Interviewer: The target is a NUDIX domain-containing protein, with this sequence: MENNIEVKSSGIAVVLLQKSETGCKVLLLKRNSEVLRGAWCYIGGSIEQGEKAWQAALREIHEETGLEDVVLYTSNKFDQFYSPAENYIYLAPVFVGYVDEKHEVILNEEHSNFKWFSFEEAIETASLPGNDDVLRFIEKHFVQKDPSEYLLIGSKIHQFTNLERT

The starting binder is a nanobody: EVQLVESGGGLVQPGGSLRLSCTTSTSLSIFKAVGWYRQAPGKQRELVASINTASIKFYADSMKGRFTISRDNARNTVFLEMNNLTTEDTAVYYCNARLRTGLYGSEHYWGQGTQVTVSS

Co-folded model of the target and the binder:
Amino acid sequence: MENNIEVKSSGIAVVLLQKSETGCKVLLLKRNSEVLRGAWCYIGGSIEQGEKAWQAALREIHEETGLEDVVLYTSNKFDQFYSPAENYIYLAPVFVGYVDEKHEVILNEEHSNFKWFSFEEAIETASLPGNDDVLRFIEKHFVQKDPSEYLLIGSKIHQFTNLERT
Amino acid sequence: EVQLVESGGGLVQPGGSLRLSCTTSTSLSIFKAVGWYRQAPGKQRELVASINTASIKFYADSMKGRFTISRDNARNTVFLEMNNLTTEDTAVYYCNARLRTGLYGSEHYWGQGTQVTVSS
Repeated sequence: MENNIEVKSSGIAVVLLQKSETGCKVLLLKRNSEVLRGAWCYIGGSIEQGEKAWQAALREIHEETGLEDVVLYTSNKFDQFYSPAENYIYLAPVFVGYVDEKHEVILNEEHSNFKWFSFEEAIETASLPGNDDVLRFIEKHFVQKDPSEYLLIGSKIHQFTNLERT
Repeated sequence: EVQLVESGGGLVQPGGSLRLSCTTSTSLSIFKAVGWYRQAPGKQRELVASINTASIKFYADSMKGRFTISRDNARNTVFLEMNNLTTEDTAVYYCNARLRTGLYGSEHYWGQGTQVTVSS
């Protein structure tokens, strides 16, 4: 066997944004599971059999918040860490979703609380090291600027470009 | 040990209906989601529907409006009501329970499967 570090990439993350005339808020959820109980995190979950990563993102948004009809982008940003216990690198693509203010978040038992934070508050509150870098990237490219249309999930330009590169 | 037992499969004519049941050996509340996958001959296993602890339901696009998932926590049972069946719904249907592991992981528990056959 090789003297290298395994890379695992079987999950996704989603940062949900709620834009208004007064600013932009980002959703964090407070974990209620054995791992990292009480940590404030954005959405994350596993890619399941038969799913593309963006399909898993939409399913996880729905399962963890009840929200549907989310406008979704890939961000070209990755949530990543090294596991010293199991000696692997984990990479999860981060998706960005825009949601309407009038839709209500419905938590399941995986989370004990939620809040729409300002980006400044979210960067300070996000419990995992590295989440702050992800949030700063998303603020720059999806809040301070209009997101690139090439990143929109389901865009004809995005789909056409992906086919040419494969 | 987690065990899932399906029932309710069988033969039905096109346009007909079936109700599948899945009973778990543990409380449904320990799972992130419980639901149904199916596998037709020569095809990959695909998600049909799932339901989480808050009774939020997810359906694959092709099943939307025809299939209904529900749960009975007191009986540790999840149901799939399948209506307006066509021959393309012929498959083995598997109950699946998902348990979250860590930030990004999941563990799956599977039933033995129940055959659904739609033919005239």

With each chain numbered sequentially, what does the site look like?

Designer: It is rich in glutamates. The binder's K32 forms salt bridges with target E60, E64 and E110, its R98 with E48 and E63, and its R100 with E64 and E110. In CDR3, Y104 nestles among the target's strands, while CDR2 lies along the helix bearing target R59 and H62. These structures and all effects on binding are computed, so they are plausible guesses rather than measurements.

Interviewer: Each candidate is compared with the best binder so far, the template. What does F58E+L103V do?

Designer: It is predicted to be very helpful and becomes the template. In CDR2, F58 rests against target R59, whereas E58 also reaches H62 and E63 and hydrogen-bonds to H62, despite E63's like charge. In CDR3, the smaller V103 only grazes target L36 and L128, where leucine packs. The new hydrogen bond may explain the gain, but the mutations come together.

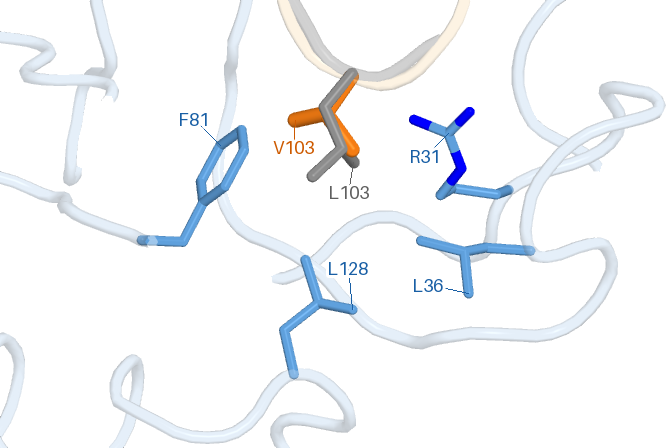
L103V near target R31, L36, F81 and L128, with the old side chain gray, the new one orange and target residues blue. Throughout, dashed lines are the polar contacts of just the one model drawn; the text goes by what most predictions agree on, which may be fewer bonds.

Interviewer: And E58Y+V103L?

Designer: That is predicted to be very harmful. Y58 keeps touching target R59 and H62 but gives up the side-chain hydrogen bond, and binder I56 loses target E63. Restored leucine packing and new backbone hydrogen bonds elsewhere apparently cannot compensate.

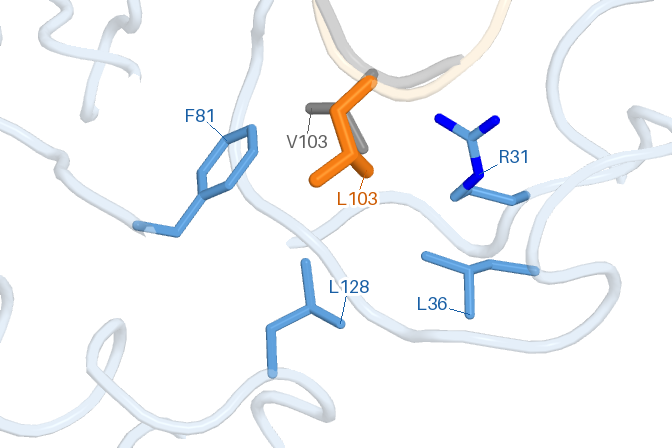
V103L with target R31, L36, F81 and L128.

Interviewer: What about S29L+E58Y+V103P+H108N?

Designer: The set is predicted to be deleterious. L29 still only brushes the target, the binder's N108 keeps the bond to target E48, and P103 gains packing and a backbone bond to target G45. However, position 58 loses its bond to target H62, and K32 its bridge to target E110, which may matter more.

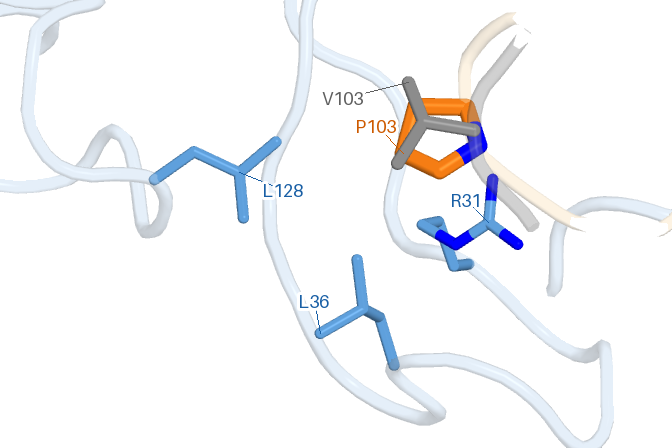
V103P beside target R31, L36 and L128.

Interviewer: How does E58Q+G102Y fare?

Designer: It is predicted to be strongly deleterious, with no reliable pose to inspect. Glutamine removes the charge near target R59. Glycine 102 bonds to target R31 through its backbone, and a tyrosine might crowd that stretch of CDR3.

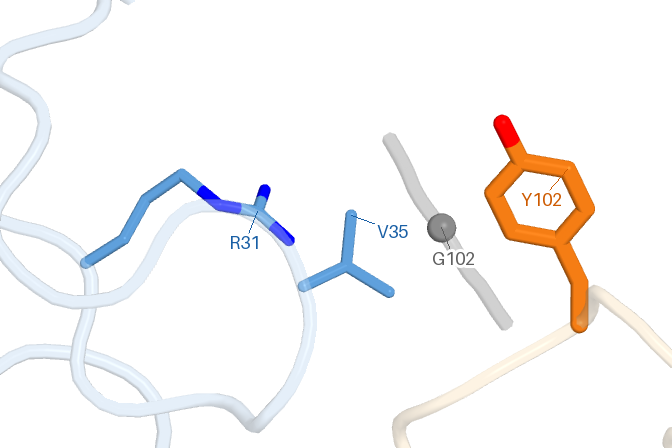
G102Y overlaid on the template's pose, near target R31 and V35.

Interviewer: And S29T+G105Y?

Designer: This pair is predicted to be harmful. T29 stays peripheral. Y105 bonds to target Y88 and packs against Y90, but its CDR3 neighbours lose contacts: G102 with target R31, Y104 with G44 and S106 with S46. The ring may gain its partners by disturbing the loop.

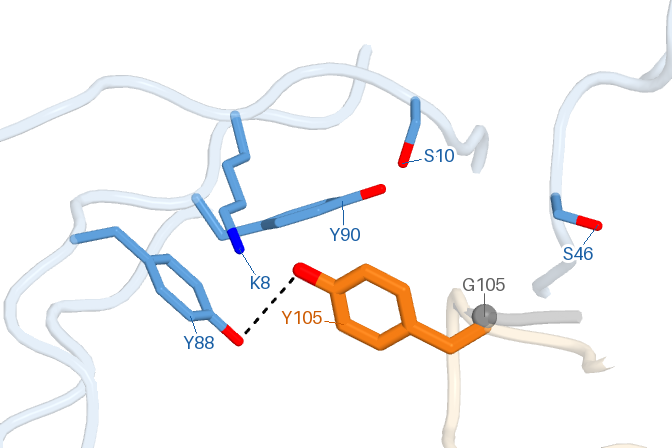
G105Y among target K8, S10, S46, Y88 and Y90.

Interviewer: What happens with S50E+T53D+E58Q+V103S?

Designer: The combination is predicted to be very harmful, and its placement is uncertain. Binder S50 sits by target E63, and T53 bonds to the backbone of target E109, so acids there could be repelled. The other mutations may contribute too.

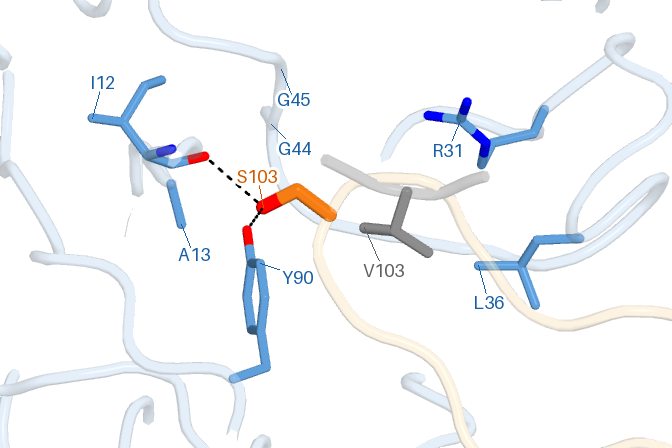
V103S with target I12, A13, R31, L36, G44, G45 and Y90.

Interviewer: Take S29Y+K32Y+T53H+S106N.

Designer: Together they are predicted to be highly deleterious. No dependable complex emerges, but tyrosine cannot replace the salt bridges of CDR1's K32 with the target's glutamates. The hydrogen bonds from binder T53 and S106 are also at risk.

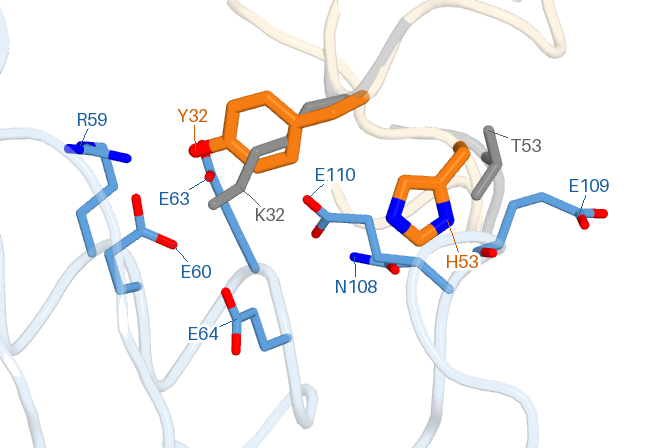
K32Y+T53H on the template's pose, with target R59, E60, E63, E64, N108, E109 and E110.

Interviewer: What of S50E+I56V+E58S+S106Q?

Designer: It is predicted to be very harmful, leaving the pose unresolved. The binder's 56 and 58 both get shorter, possibly weakening their hold on target H62, while glutamine may be too long to copy S106's bonds to target S46 and E48.

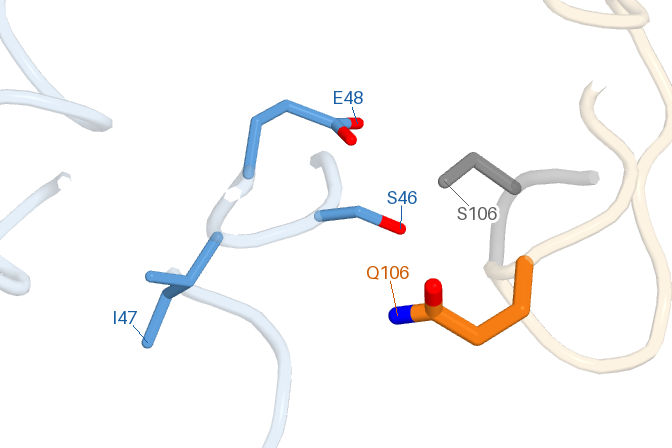
S106Q on the template's pose, beside target S46, I47 and E48.

Interviewer: And S55D+G105E+E107V+H108N?

Designer: This candidate is predicted to be beneficial and becomes the template. The contacts do not explain why. Binder positions 55 and 107 have no lasting partner before or after, and N108 bonds to target E48 as histidine does. E105 trades a backbone bond with target S46 for glancing contact with S46 and Y88, and G102 loses its bond to target R31.

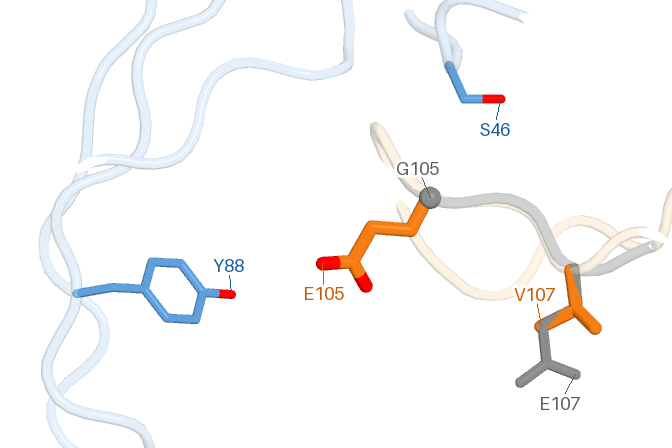
G105E+E107V with target S46 and Y88.

Interviewer: How about I56P+R100T+G102N+Y104R?

Designer: That is predicted to be severely deleterious, with no trustworthy pose. Threonine forfeits R100's salt bridges. Arginine replaces Y104, whose ring packs against target I12, F81, Y90 and A92 while bonding to D79. Either loss could be costly.

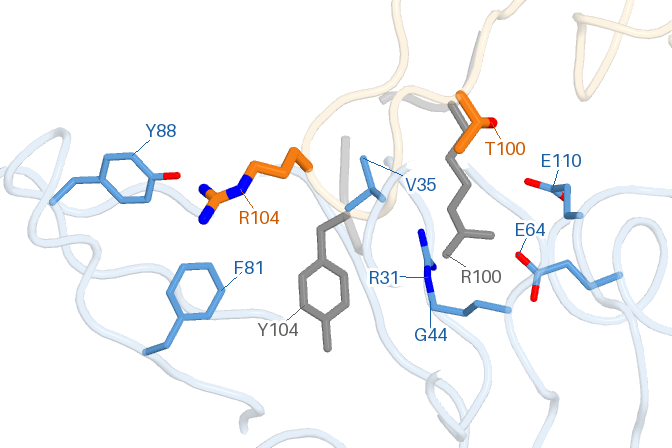
Y104R+R100T on the template's pose, with target R31, V35, G44, E64, F81, Y88 and E110.

Interviewer: And S50R+E105Y+S106A+N108H?

Designer: These are predicted to be very harmful, and the binder finds no clear placement. Alanine lacks the hydroxyl that lets S106 bond to target S46, and tyrosine at 105 again accompanies a setback. An arginine near target E63 sounds attractive but may not fit.

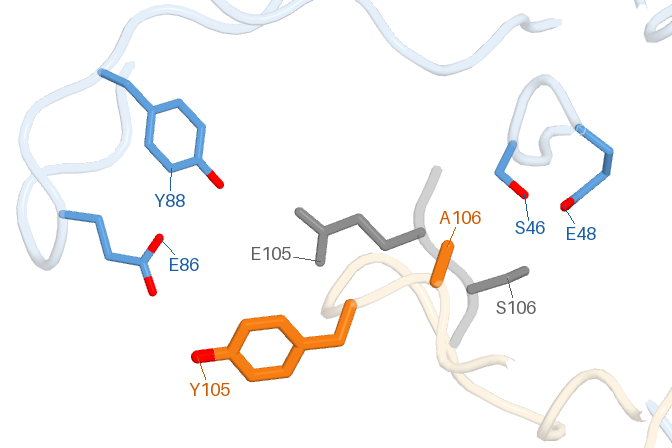
E105Y+S106A on the template's pose, near target S46, E48, E86 and Y88.

Interviewer: What does E58Y+V103L do on this template?

Designer: It is predicted to be harmful again, though less so. Y58 loses the bond to target H62, binder I56 swaps target E63 for I106, and L103 makes only light contact. This supports E58 and V103 as a pair without separating them.

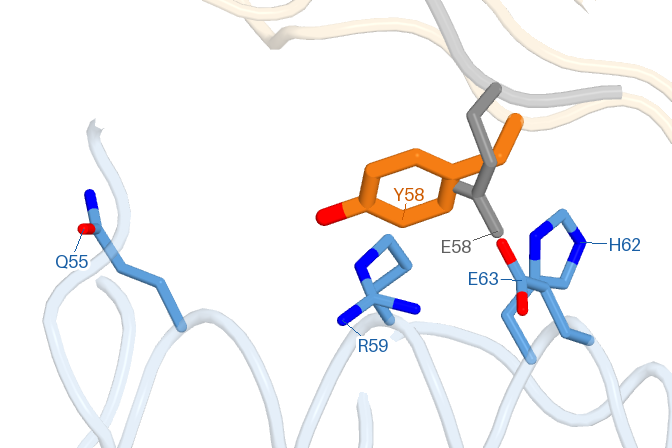
E58Y beside target Q55, R59, H62 and E63.

Interviewer: Consider S29G+S50A+I56Y+E58I.

Designer: The set is predicted to be strongly deleterious, without a convincing pose. Isoleucine's side chain cannot hydrogen-bond to target H62, and tyrosine may be too bulky where I56 meets target H62, E63 and G66.

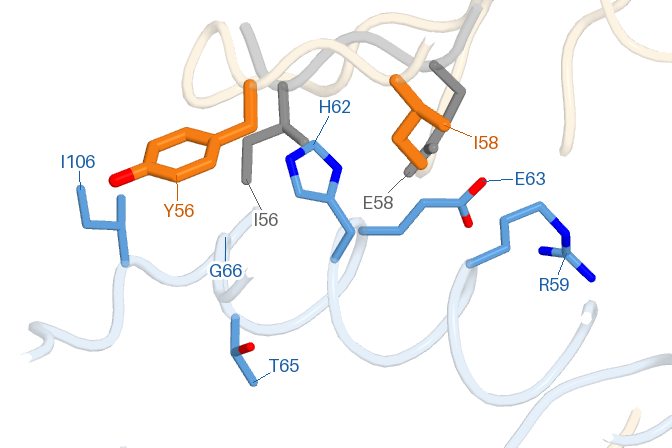
I56Y+E58I with target R59, H62, E63, T65, G66 and I106.

Interviewer: And N52D+I56L+E105S+N108D?

Designer: It is predicted to be very harmful, and the pose is doubtful. The binder's N52 bonds to the backbone of target E63, and its N108 to target E48. Aspartates would remove those amide donors and put negative charge beside acids, a plausible cause.

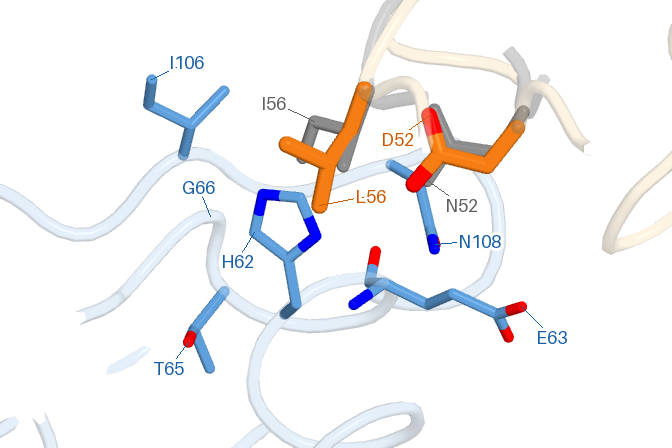
I56L+N52D on the template's pose, with target H62, E63, T65, G66, I106 and N108.

Interviewer: What about S29T+R100K?

Designer: That is predicted to be neutral, so the template stays. T29 skims target E109 as serine does. K100 keeps arginine's bridges to target E64 and E110 and its bond to the G44 backbone, suggesting that either positive side chain serves.

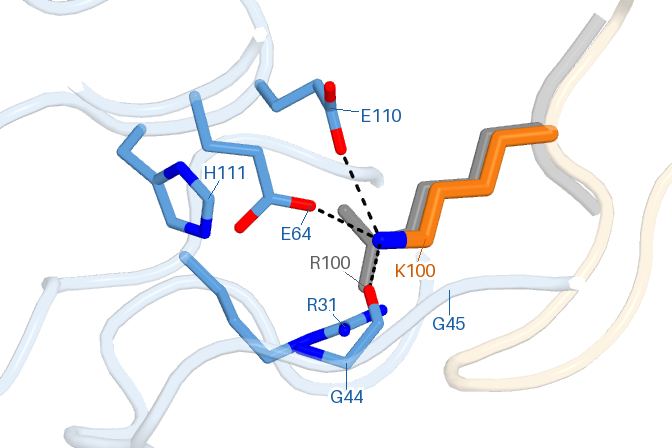
R100K among target R31, G44, G45, E64, E110 and H111.

Interviewer: And R98K+Y104R?

Designer: This pair is predicted to be highly deleterious, with no settled pose. Lysine keeps R98's charge but may not span target E48 and E63, and arginine probably suits Y104's largely nonpolar pocket poorly. Neither can be blamed alone.

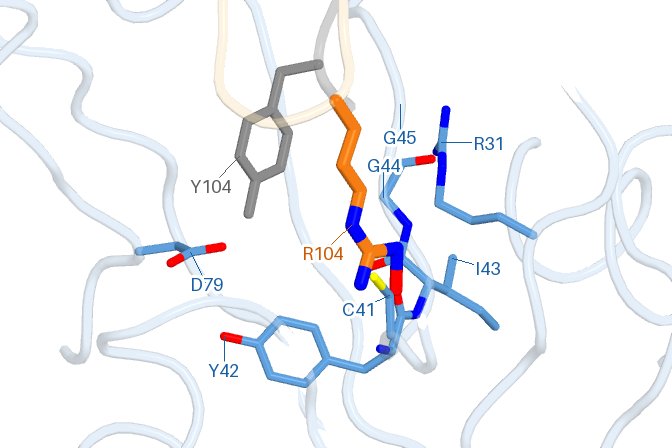
Y104R with target R31, C41, Y42, I43, G44, G45 and D79.

Interviewer: How does S29T+R100Y come out?

Designer: It is predicted to be very harmful and yields no reliable complex. Since S29T is tolerated alongside K100, the tyrosine is the likely cause: it cannot form salt bridges with target E64 and E110, and it adds a bulky ring.

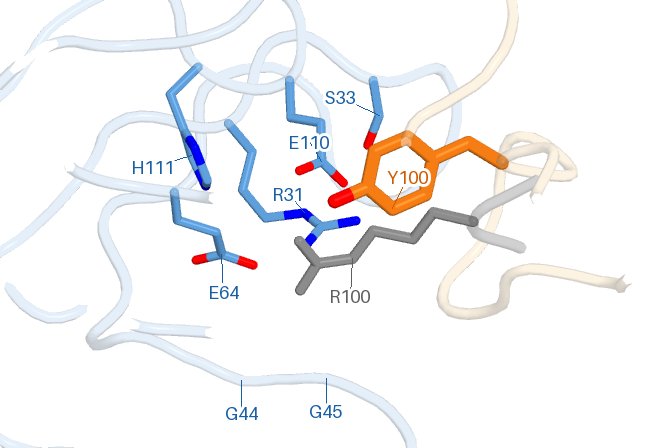
R100Y on the template's pose, with target R31, S33, G44, G45, E64, E110 and H111.

Interviewer: And A33K+N52Q+K57L+G102Y?

Designer: The combination is predicted to be strongly deleterious, with placement uncertain. Binder A33, K57 and G102 merely graze target E63, H62 and V35, respectively. Larger residues at 33 and 102 may crowd the interface, and Q52 may overshoot the backbone of target E63.

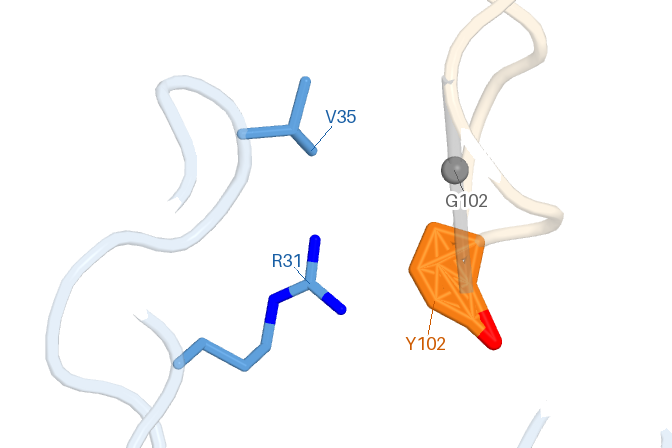
G102Y near target R31 and V35.

Interviewer: Which design is best overall?

Designer: The one carrying S55D+F58E+L103V+G105E+E107V+H108N. It is predicted to be far better than the start, although confidence in its interface is only moderate.

Its sequence is: EVQLVESGGGLVQPGGSLRLSCTTSTSLSIFKAVGWYRQAPGKQRELVASINTADIKEYADSMKGRFTISRDNARNTVFLEMNNLTTEDTAVYYCNARLRTGVYESVNYWGQGTQVTVSS

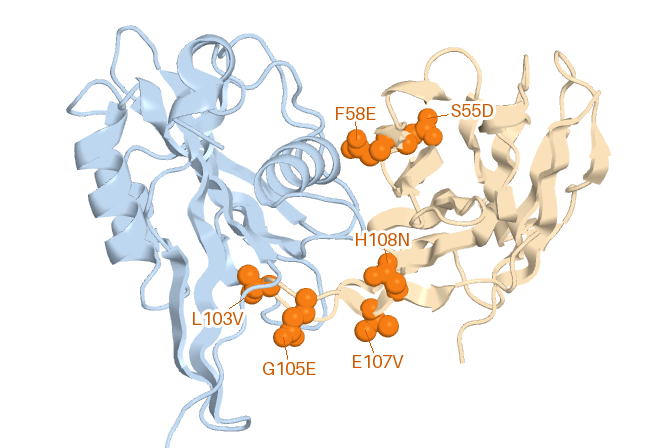
The final complex, with the target pale blue, the binder pale orange and side chains that differ from the start as orange spheres.

Interviewer: What does this target want from a binder?

Designer: The predictions favor positive charges facing its glutamates: K32, R98, and arginine or lysine at 100. They favor Y104 in the strand pocket, bonding to target D79, and I56 and E58 against the helix around target H62, with E58 accompanied by V103. Compact polar side chains at binder positions 52, 53, 106 and 108 supply hydrogen bonds. They disfavor tyrosine at 58, 100, 102 or 105, arginine at 104, and new acids at 50, 52, 53 or 108. Most of that comes from combined mutations, and the clearest single lesson is to keep position 100 positive.